Interviewer: The target is a bacterial thioredoxin domain-containing protein: MAFPVLDQFRFHHVLAETPGTALVMFTSEGCGSCGHWKRVLTEYQARHPDLAIFEVDAGHDLALAREFHVFHLPALFLFHNGQFHASVQSEAHLERLRAAIAHALAQPAQEAP

The starting minibinder is: MYKKIIKEFKKVRRKFMAENYKYLEKIEEELKKKGKKFYLSPDFRGVSKKELKENIKLWLKYAKKHPEFYKKLKKILKKL

Computed backbone of the complex, before any changes:
């Protein structure tokens, strides 16, 4: 299953128009763990259908990857009600991801990169 | 030194992009016909004053026909 891909032109528009919580994953073709993460996120979304999930191709959208200071892939970011909320660090596991998202949402929004 | 100005510029730029993404896509298409690339920004960590000014001036060109954003960008540039 594929997630909608955002490029530098649609990124801010689509996220500003997305209510609730959105998770953005930066990936590339050369990312060894990205395939597993996509499988985990597919199953996660089936269990949490209110979570919007988007992908950014860091290999093609170098400007976005630079703006978000993406050093390693995948990189995960939460947006809430159209606004940047947090960088997310988690193992690629359903319960770990749920806990990381819940923890991030319980905190004040981080400053956008 | 420039952290506050960069934050303000990014906020204006992100709003401009969110509201005008189709227009900006069209600019890229026209640049591509001329063998040029659409340029978003430098790496702002350690950006020089000169590089920051040049990038804001570029966004002034993109916003030439969008008075609200043009005015905001000019005010930001004046702070440098």
């Amino acid at each position: 299953m594929a997630f909608p891909v955002l490029d530098q032109f649609r990124f801010h528009h689509v996220l500003a128009e997305t209510p609730g919580t959105a998770l953005v994953m930066f990936t590339s073709e050369g990312c060894g763990s990205c395939g597993h993460w996509k499988r985990v996120l597919t199953e996660y979304q089936a269990r949490h259908p209110d979570l919007a999930i988007f992908e950014v191709d860091a290999g093609h959208d170098l400007a976005l990857a630079r703006e978000f200071h993406v050093f390693h892939l995948p990189a995960l970011f939460l947006f809430h009600n159209g606004q940047f909320h947090a960088s997310v660090q988690s193992e690629a596991h359903l319960e770990r991801l749920r806990a990381a998202i819940a923890h991030a949402l319980a905190q004040p929004a981080q400053e956008a990169p | 030194m420039y952290k506050k100005i960069i934050k303000e510029f990014k906020k204006v730029r992100r709003k401009f992009m969110a509201e005008n993404y189709k227009y900006l896509e069209k600019i890229e298409e026209e640049l591509k016909k001329k063998g040029k690339k659409f340029y978003l920004s430098p790496d702002f960590r350690g950006v020089s004053k000169k590089e920051l000014k040049e990038n804001i001036k570029l966004w002034l060109k993109y916003a030439k026909k969008h008075p609200e954003f043009y005015k905001k960008l000019k005010k930001i540039l004046k702070k440098l």

Designer: All structures and outcomes here are computed rather than measured, so every effect on binding is a prediction.

Interviewer: The first step is E25W. In helix 2, E25 lies against target F9 and forms a salt bridge with target R10, near the like-charged D7.

Designer: It comes out behind in the prediction, so the start remains the baseline. The model cannot place the binder with confidence; tryptophan may be too bulky here.

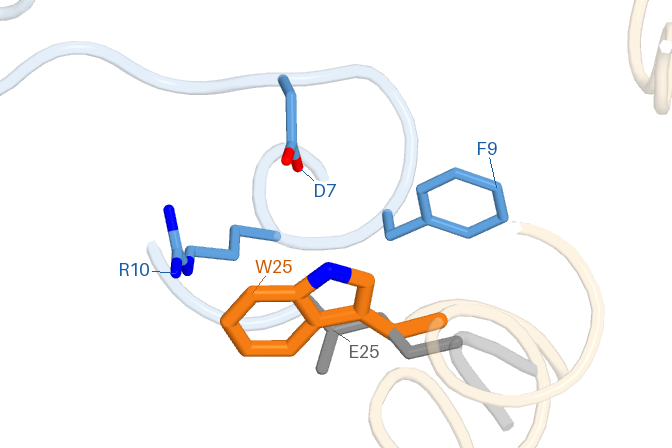
E25W with target D7, F9 and R10, showing the old side chain in gray, the new in orange and the target in blue. Dashes in these pictures mark polar contacts in a single prediction; the text goes by what most predictions agree on, which may be fewer bonds.

Interviewer: Next come A18S, F38S and R45N. A18 touches target H12 and hydrogen-bonds through its backbone to H13, F38 touches target F9, and loop residue R45 hydrogen-bonds to target H69.

Designer: This is a poorer predicted binder. S18 keeps alanine's contacts, while S38 and N45 lose hold of the target. Those losses may matter, but the edits' effects can't be separated here.

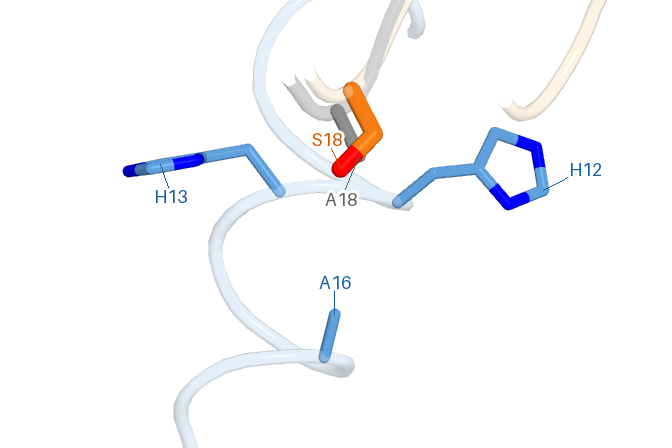
A18S with target H12, H13 and A16.

Interviewer: What about F38S alone, removing the helix 3 ring that meets target F9?

Designer: The prediction is about level, and the baseline stays. S38 makes no lasting contact, but binder L40 now reaches F9, perhaps compensating.

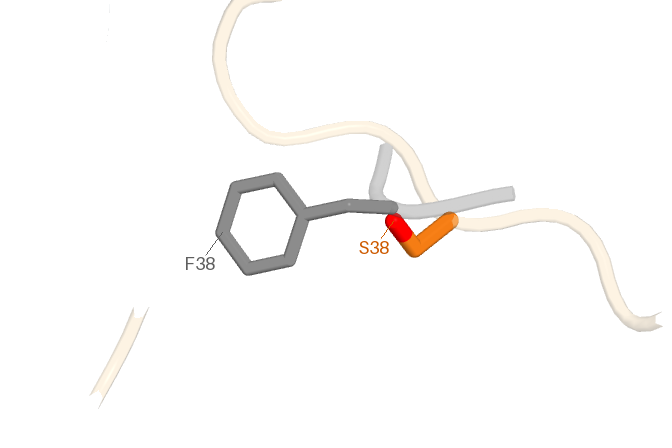
F38S, with the old binder laid onto the new pose and no target residue close enough to draw.

Interviewer: Then A18N, Y21Q and R45Y? A18 sits by target H12 and H13, Y21 rests on target F9, R10 and H13, and R45 holds target H69.

Designer: The trio comes out behind in the prediction. N18 adds contact with target A16, and Q21 hydrogen-bonds to F9's backbone. Y45 touches target H69 and F71 without the hydrogen bond, and binder E25 loses its salt bridge. No single edit can be blamed.

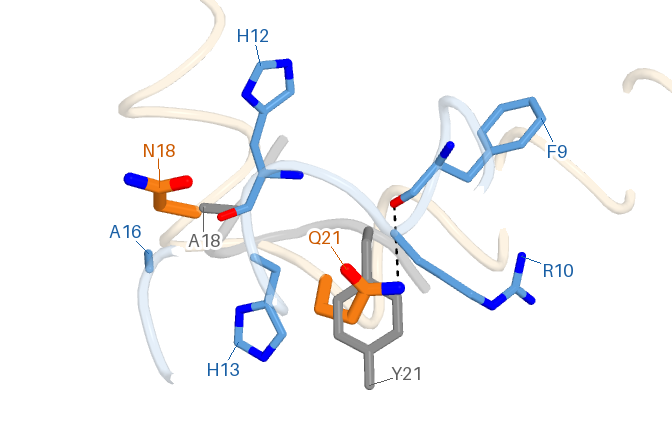
Y21Q and A18N with target F9, R10, H12, H13 and A16.

Interviewer: How does A18H fare, where helix 1 meets target H12 and H13?

Designer: It is a poorer predicted binder, with no reliable placement. A ring probably crowds a spot where the backbone comes close enough to hydrogen-bond.

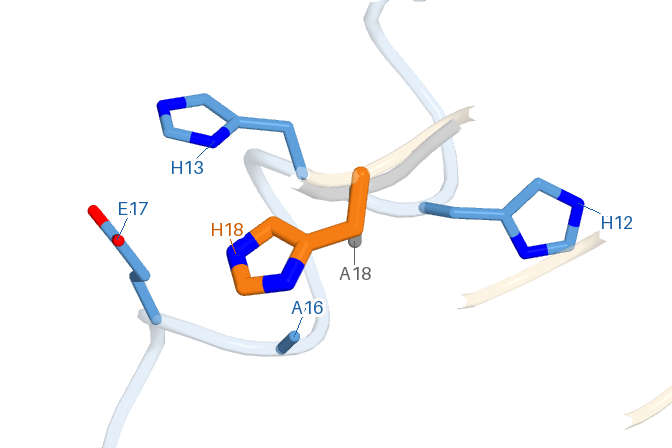
A18H with target H12, H13, A16 and E17.

Interviewer: And K7R? In helix 1, K7 only grazes target E111.

Designer: The prediction hardly moves, so lysine stays. R7 forms a salt bridge with E111, but such pairs often add little when water competes for the charges.

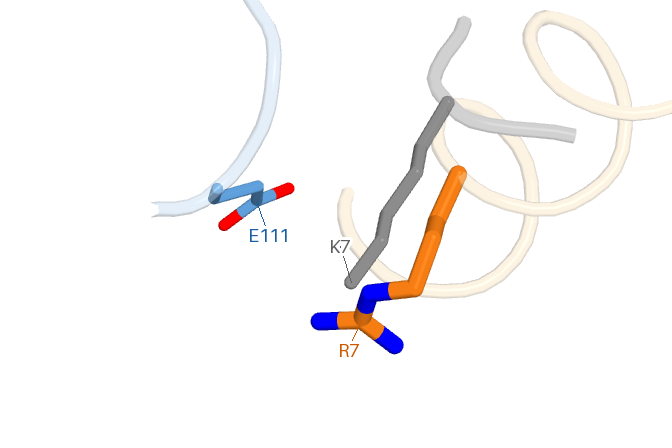
K7R with target E111.

Interviewer: What does A18M do beside target H12 and H13?

Designer: It falls behind in the prediction. M18 keeps the backbone hydrogen bond and spreads over H12, H13 and A16. Extra contact doesn't help, which suggests limited room.

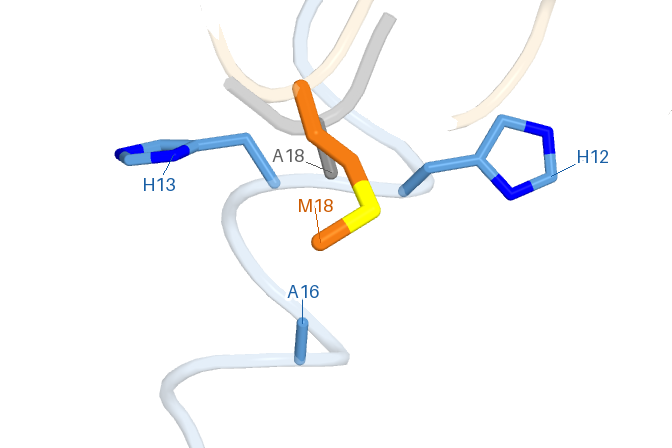
A18M with target H12, H13 and A16.

Interviewer: Now Y21P, E25K and L40M. Y21 touches target F9, R10 and H13, E25 sits by target D7, F9 and R10, and L40 touches target A63.

Designer: Together they give a better predicted binder, which becomes the baseline. P21 touches only H13. K25 stays on F9, shedding both the R10 salt bridge and the repulsion from D7. M40 lies against target Q8 and F9, with a backbone hydrogen bond to Q8. Proline may also steady the start of helix 2, but the credit belongs to the set.

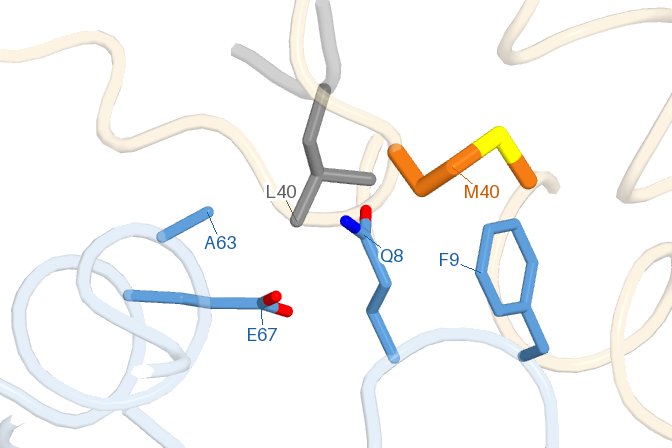
L40M with target Q8, F9, A63 and E67.

Interviewer: What about L58I, in helix 4, where leucine has no regular contact with the target?

Designer: It comes out ahead in the prediction and is carried forward. I58 stays off the target too, though binder K10 gains a hydrogen bond to target H69. Any effect is presumably indirect, through the binder's own packing.

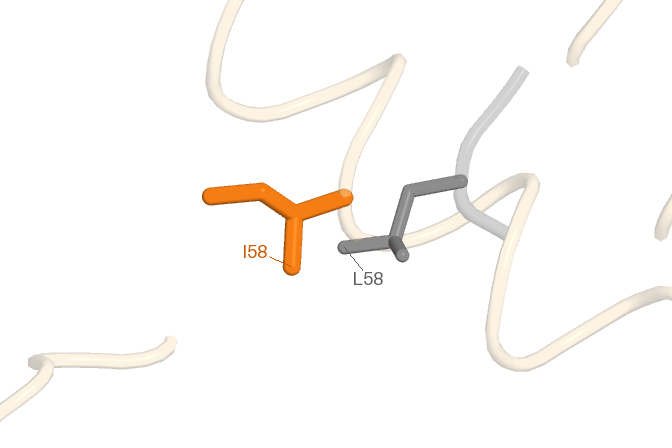
L58I, with no target residue close enough to draw.

Interviewer: Next are R13K, E28R and D43E. R13 pairs with target E67, E28 sits by target D7, F9 and R10, and D43 touches target R66.

Designer: That is a far poorer predicted binder, and it sits differently. K13 and E43 lose their contacts, while R28 touches F9 and hydrogen-bonds to target Q8. Keeping a charge while changing its reach may disturb contacts, though no edit is isolated.

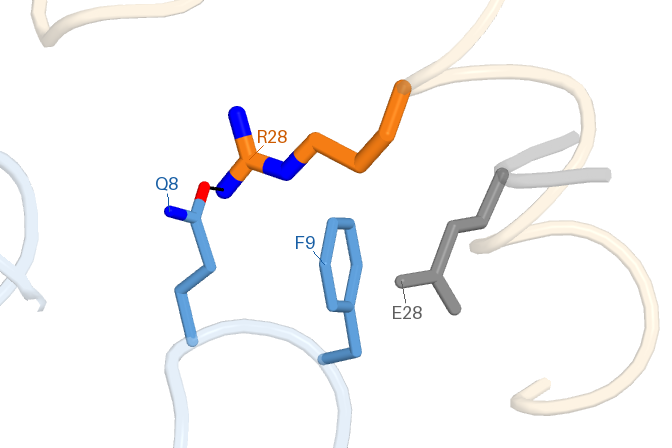
E28R with target Q8 and F9, the old binder laid onto the new pose.

Interviewer: And R14F, S41L and D43F? R14 lies against target H12, forms a salt bridge with E67 and hydrogen-bonds to P113's backbone. S41 touches target A63 and hydrogen-bonds to E67, and D43 touches target R66.

Designer: They come out far behind in the prediction, without a dependable pose. Hydrophobic side chains cannot supply those polar bonds, a plausible cause for the group's result.

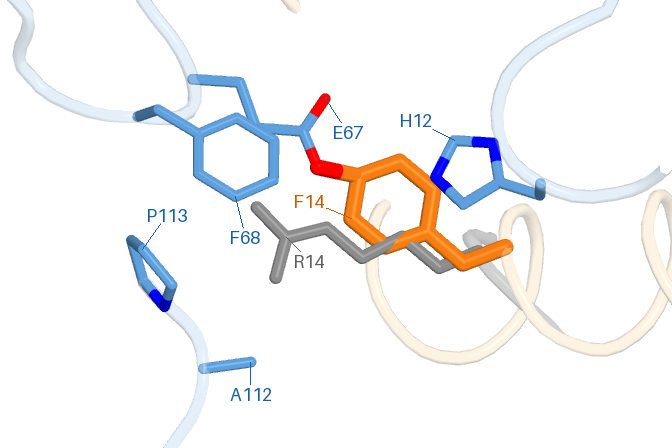
R14F with target H12, E67, F68, A112 and P113.

Interviewer: What happens with S41E, at that loop serine beside target A63 and E67?

Designer: It is a much poorer predicted binder. E41 forms a salt bridge with target R66 but loses serine's bond to E67, and binder A18 loses its backbone bond. A longer, acidic side chain probably sits badly near E67.

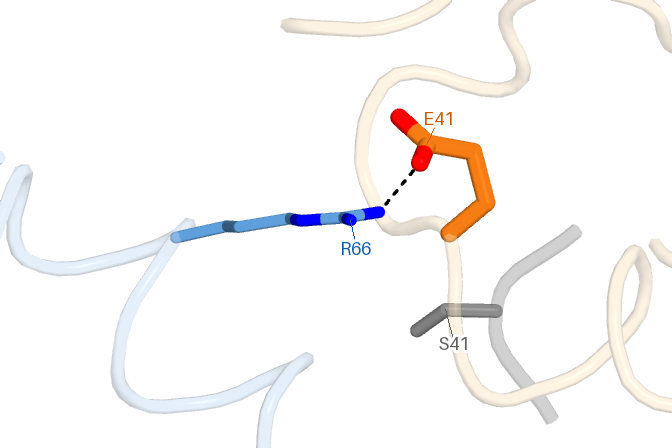
S41E with target R66, the old binder laid onto the new pose.

Interviewer: Then E28Y? In helix 2, E28 touches target F9 and pairs with R10, close to the acidic D7.

Designer: This comes out ahead in the prediction and becomes the baseline. The binder shifts: Y28 rests on F9, Y39 hydrogen-bonds to target Q8, and M40 reaches target L62, while R13 loses its salt bridge. An aromatic ring likely suits F9 better than a carboxylate, and the repulsion from D7 is gone.

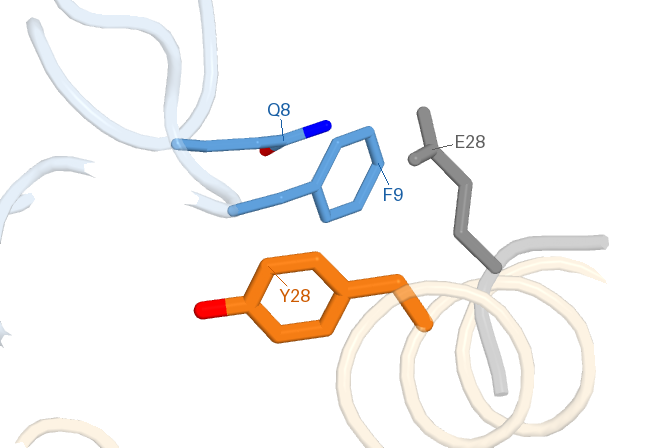
E28Y with target Q8 and F9, the old binder laid onto the new pose.

Interviewer: And Y28F, taking the hydroxyl off that ring against target F9?

Designer: The two are roughly tied in the prediction, so tyrosine stays. F28 also rests on F9, suggesting that the ring is what counts.

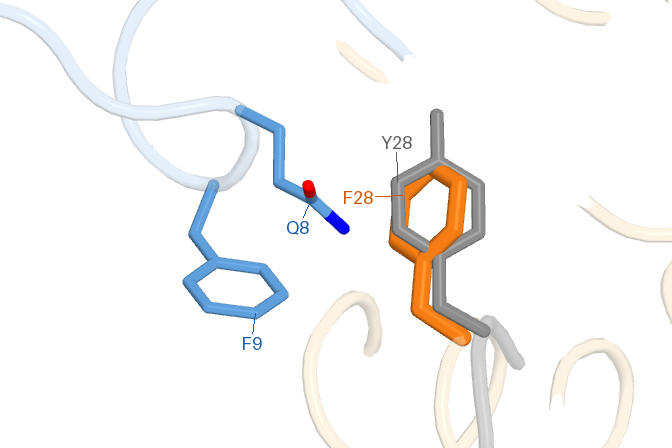
Y28F with target Q8 and F9.

Interviewer: What about A18S by itself, against target H12 and H13?

Designer: It is a poorer predicted binder. S18 keeps alanine's contacts, though binder Y39 loses target Q8 and A63. The local contacts don't explain this. With the larger replacements also behind, the site seems to prefer something both small and nonpolar.

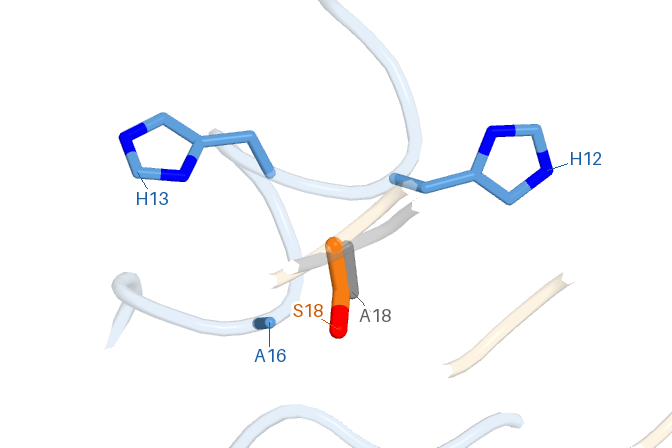
A18S with target H12, H13 and A16.

Interviewer: Next is L24F, at a helix 2 leucine touching target F9.

Designer: The edit comes out behind in the prediction. F24 still meets F9, but binder M17 leaves target H12, and Y39 leaves target Q8 and A63. The larger ring may nudge the binder out of position.

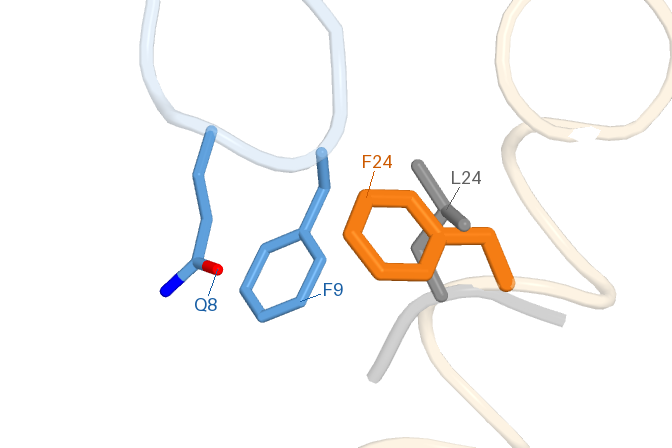
L24F with target Q8 and F9.

Interviewer: And R14L, replacing the helix 1 arginine that holds target H12, E67 and P113?

Designer: It lands far behind in the prediction. L14 still touches H12 but loses the salt bridge and the hydrogen bond, and binder Y39 loses its contacts. Arginine's charged tip appears to be a key anchor.

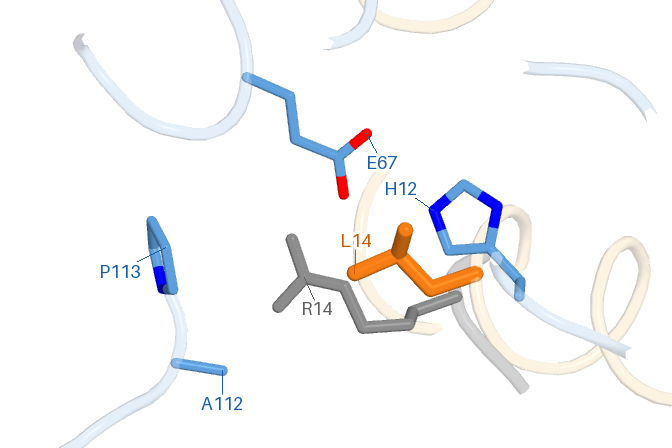
R14L with target H12, E67, A112 and P113.

Interviewer: Which design is best overall?

Designer: The one carrying Y21P, E25K, L40M, L58I and E28Y. It is a far better predicted binder than the start, with a confidently modelled interface: MYKKIIKEFKKVRRKFMAENPKYLKKIYEELKKKGKKFYMSPDFRGVSKKELKENIKIWLKYAKKHPEFYKKLKKILKKL

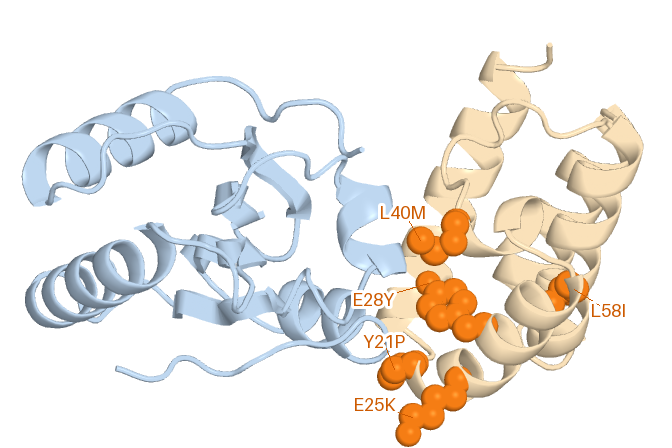
The final complex, with the target pale blue, the binder pale orange and side chains that differ from the start as orange spheres.

Interviewer: So what does this target want from a binder?

Designer: The predictions favor arginine at binder position 14, linking target H12, E67 and P113, and alanine at 18, with its backbone bonded to target H13. Around target F9 they favor leucine at 24 and an aromatic ring at 28. P21, K25 and M40 are supported only as a set, and I58 seems to help indirectly. Binder Y39 and M40 complete the interface at target Q8, A63, L62 and R66.

They disfavor hydrophobic replacements at 14, anything larger or more polar at 18, more bulk at 24, tryptophan at 25 and glutamate at 41, where serine is retained. An added salt bridge alone is no reason to expect tighter binding.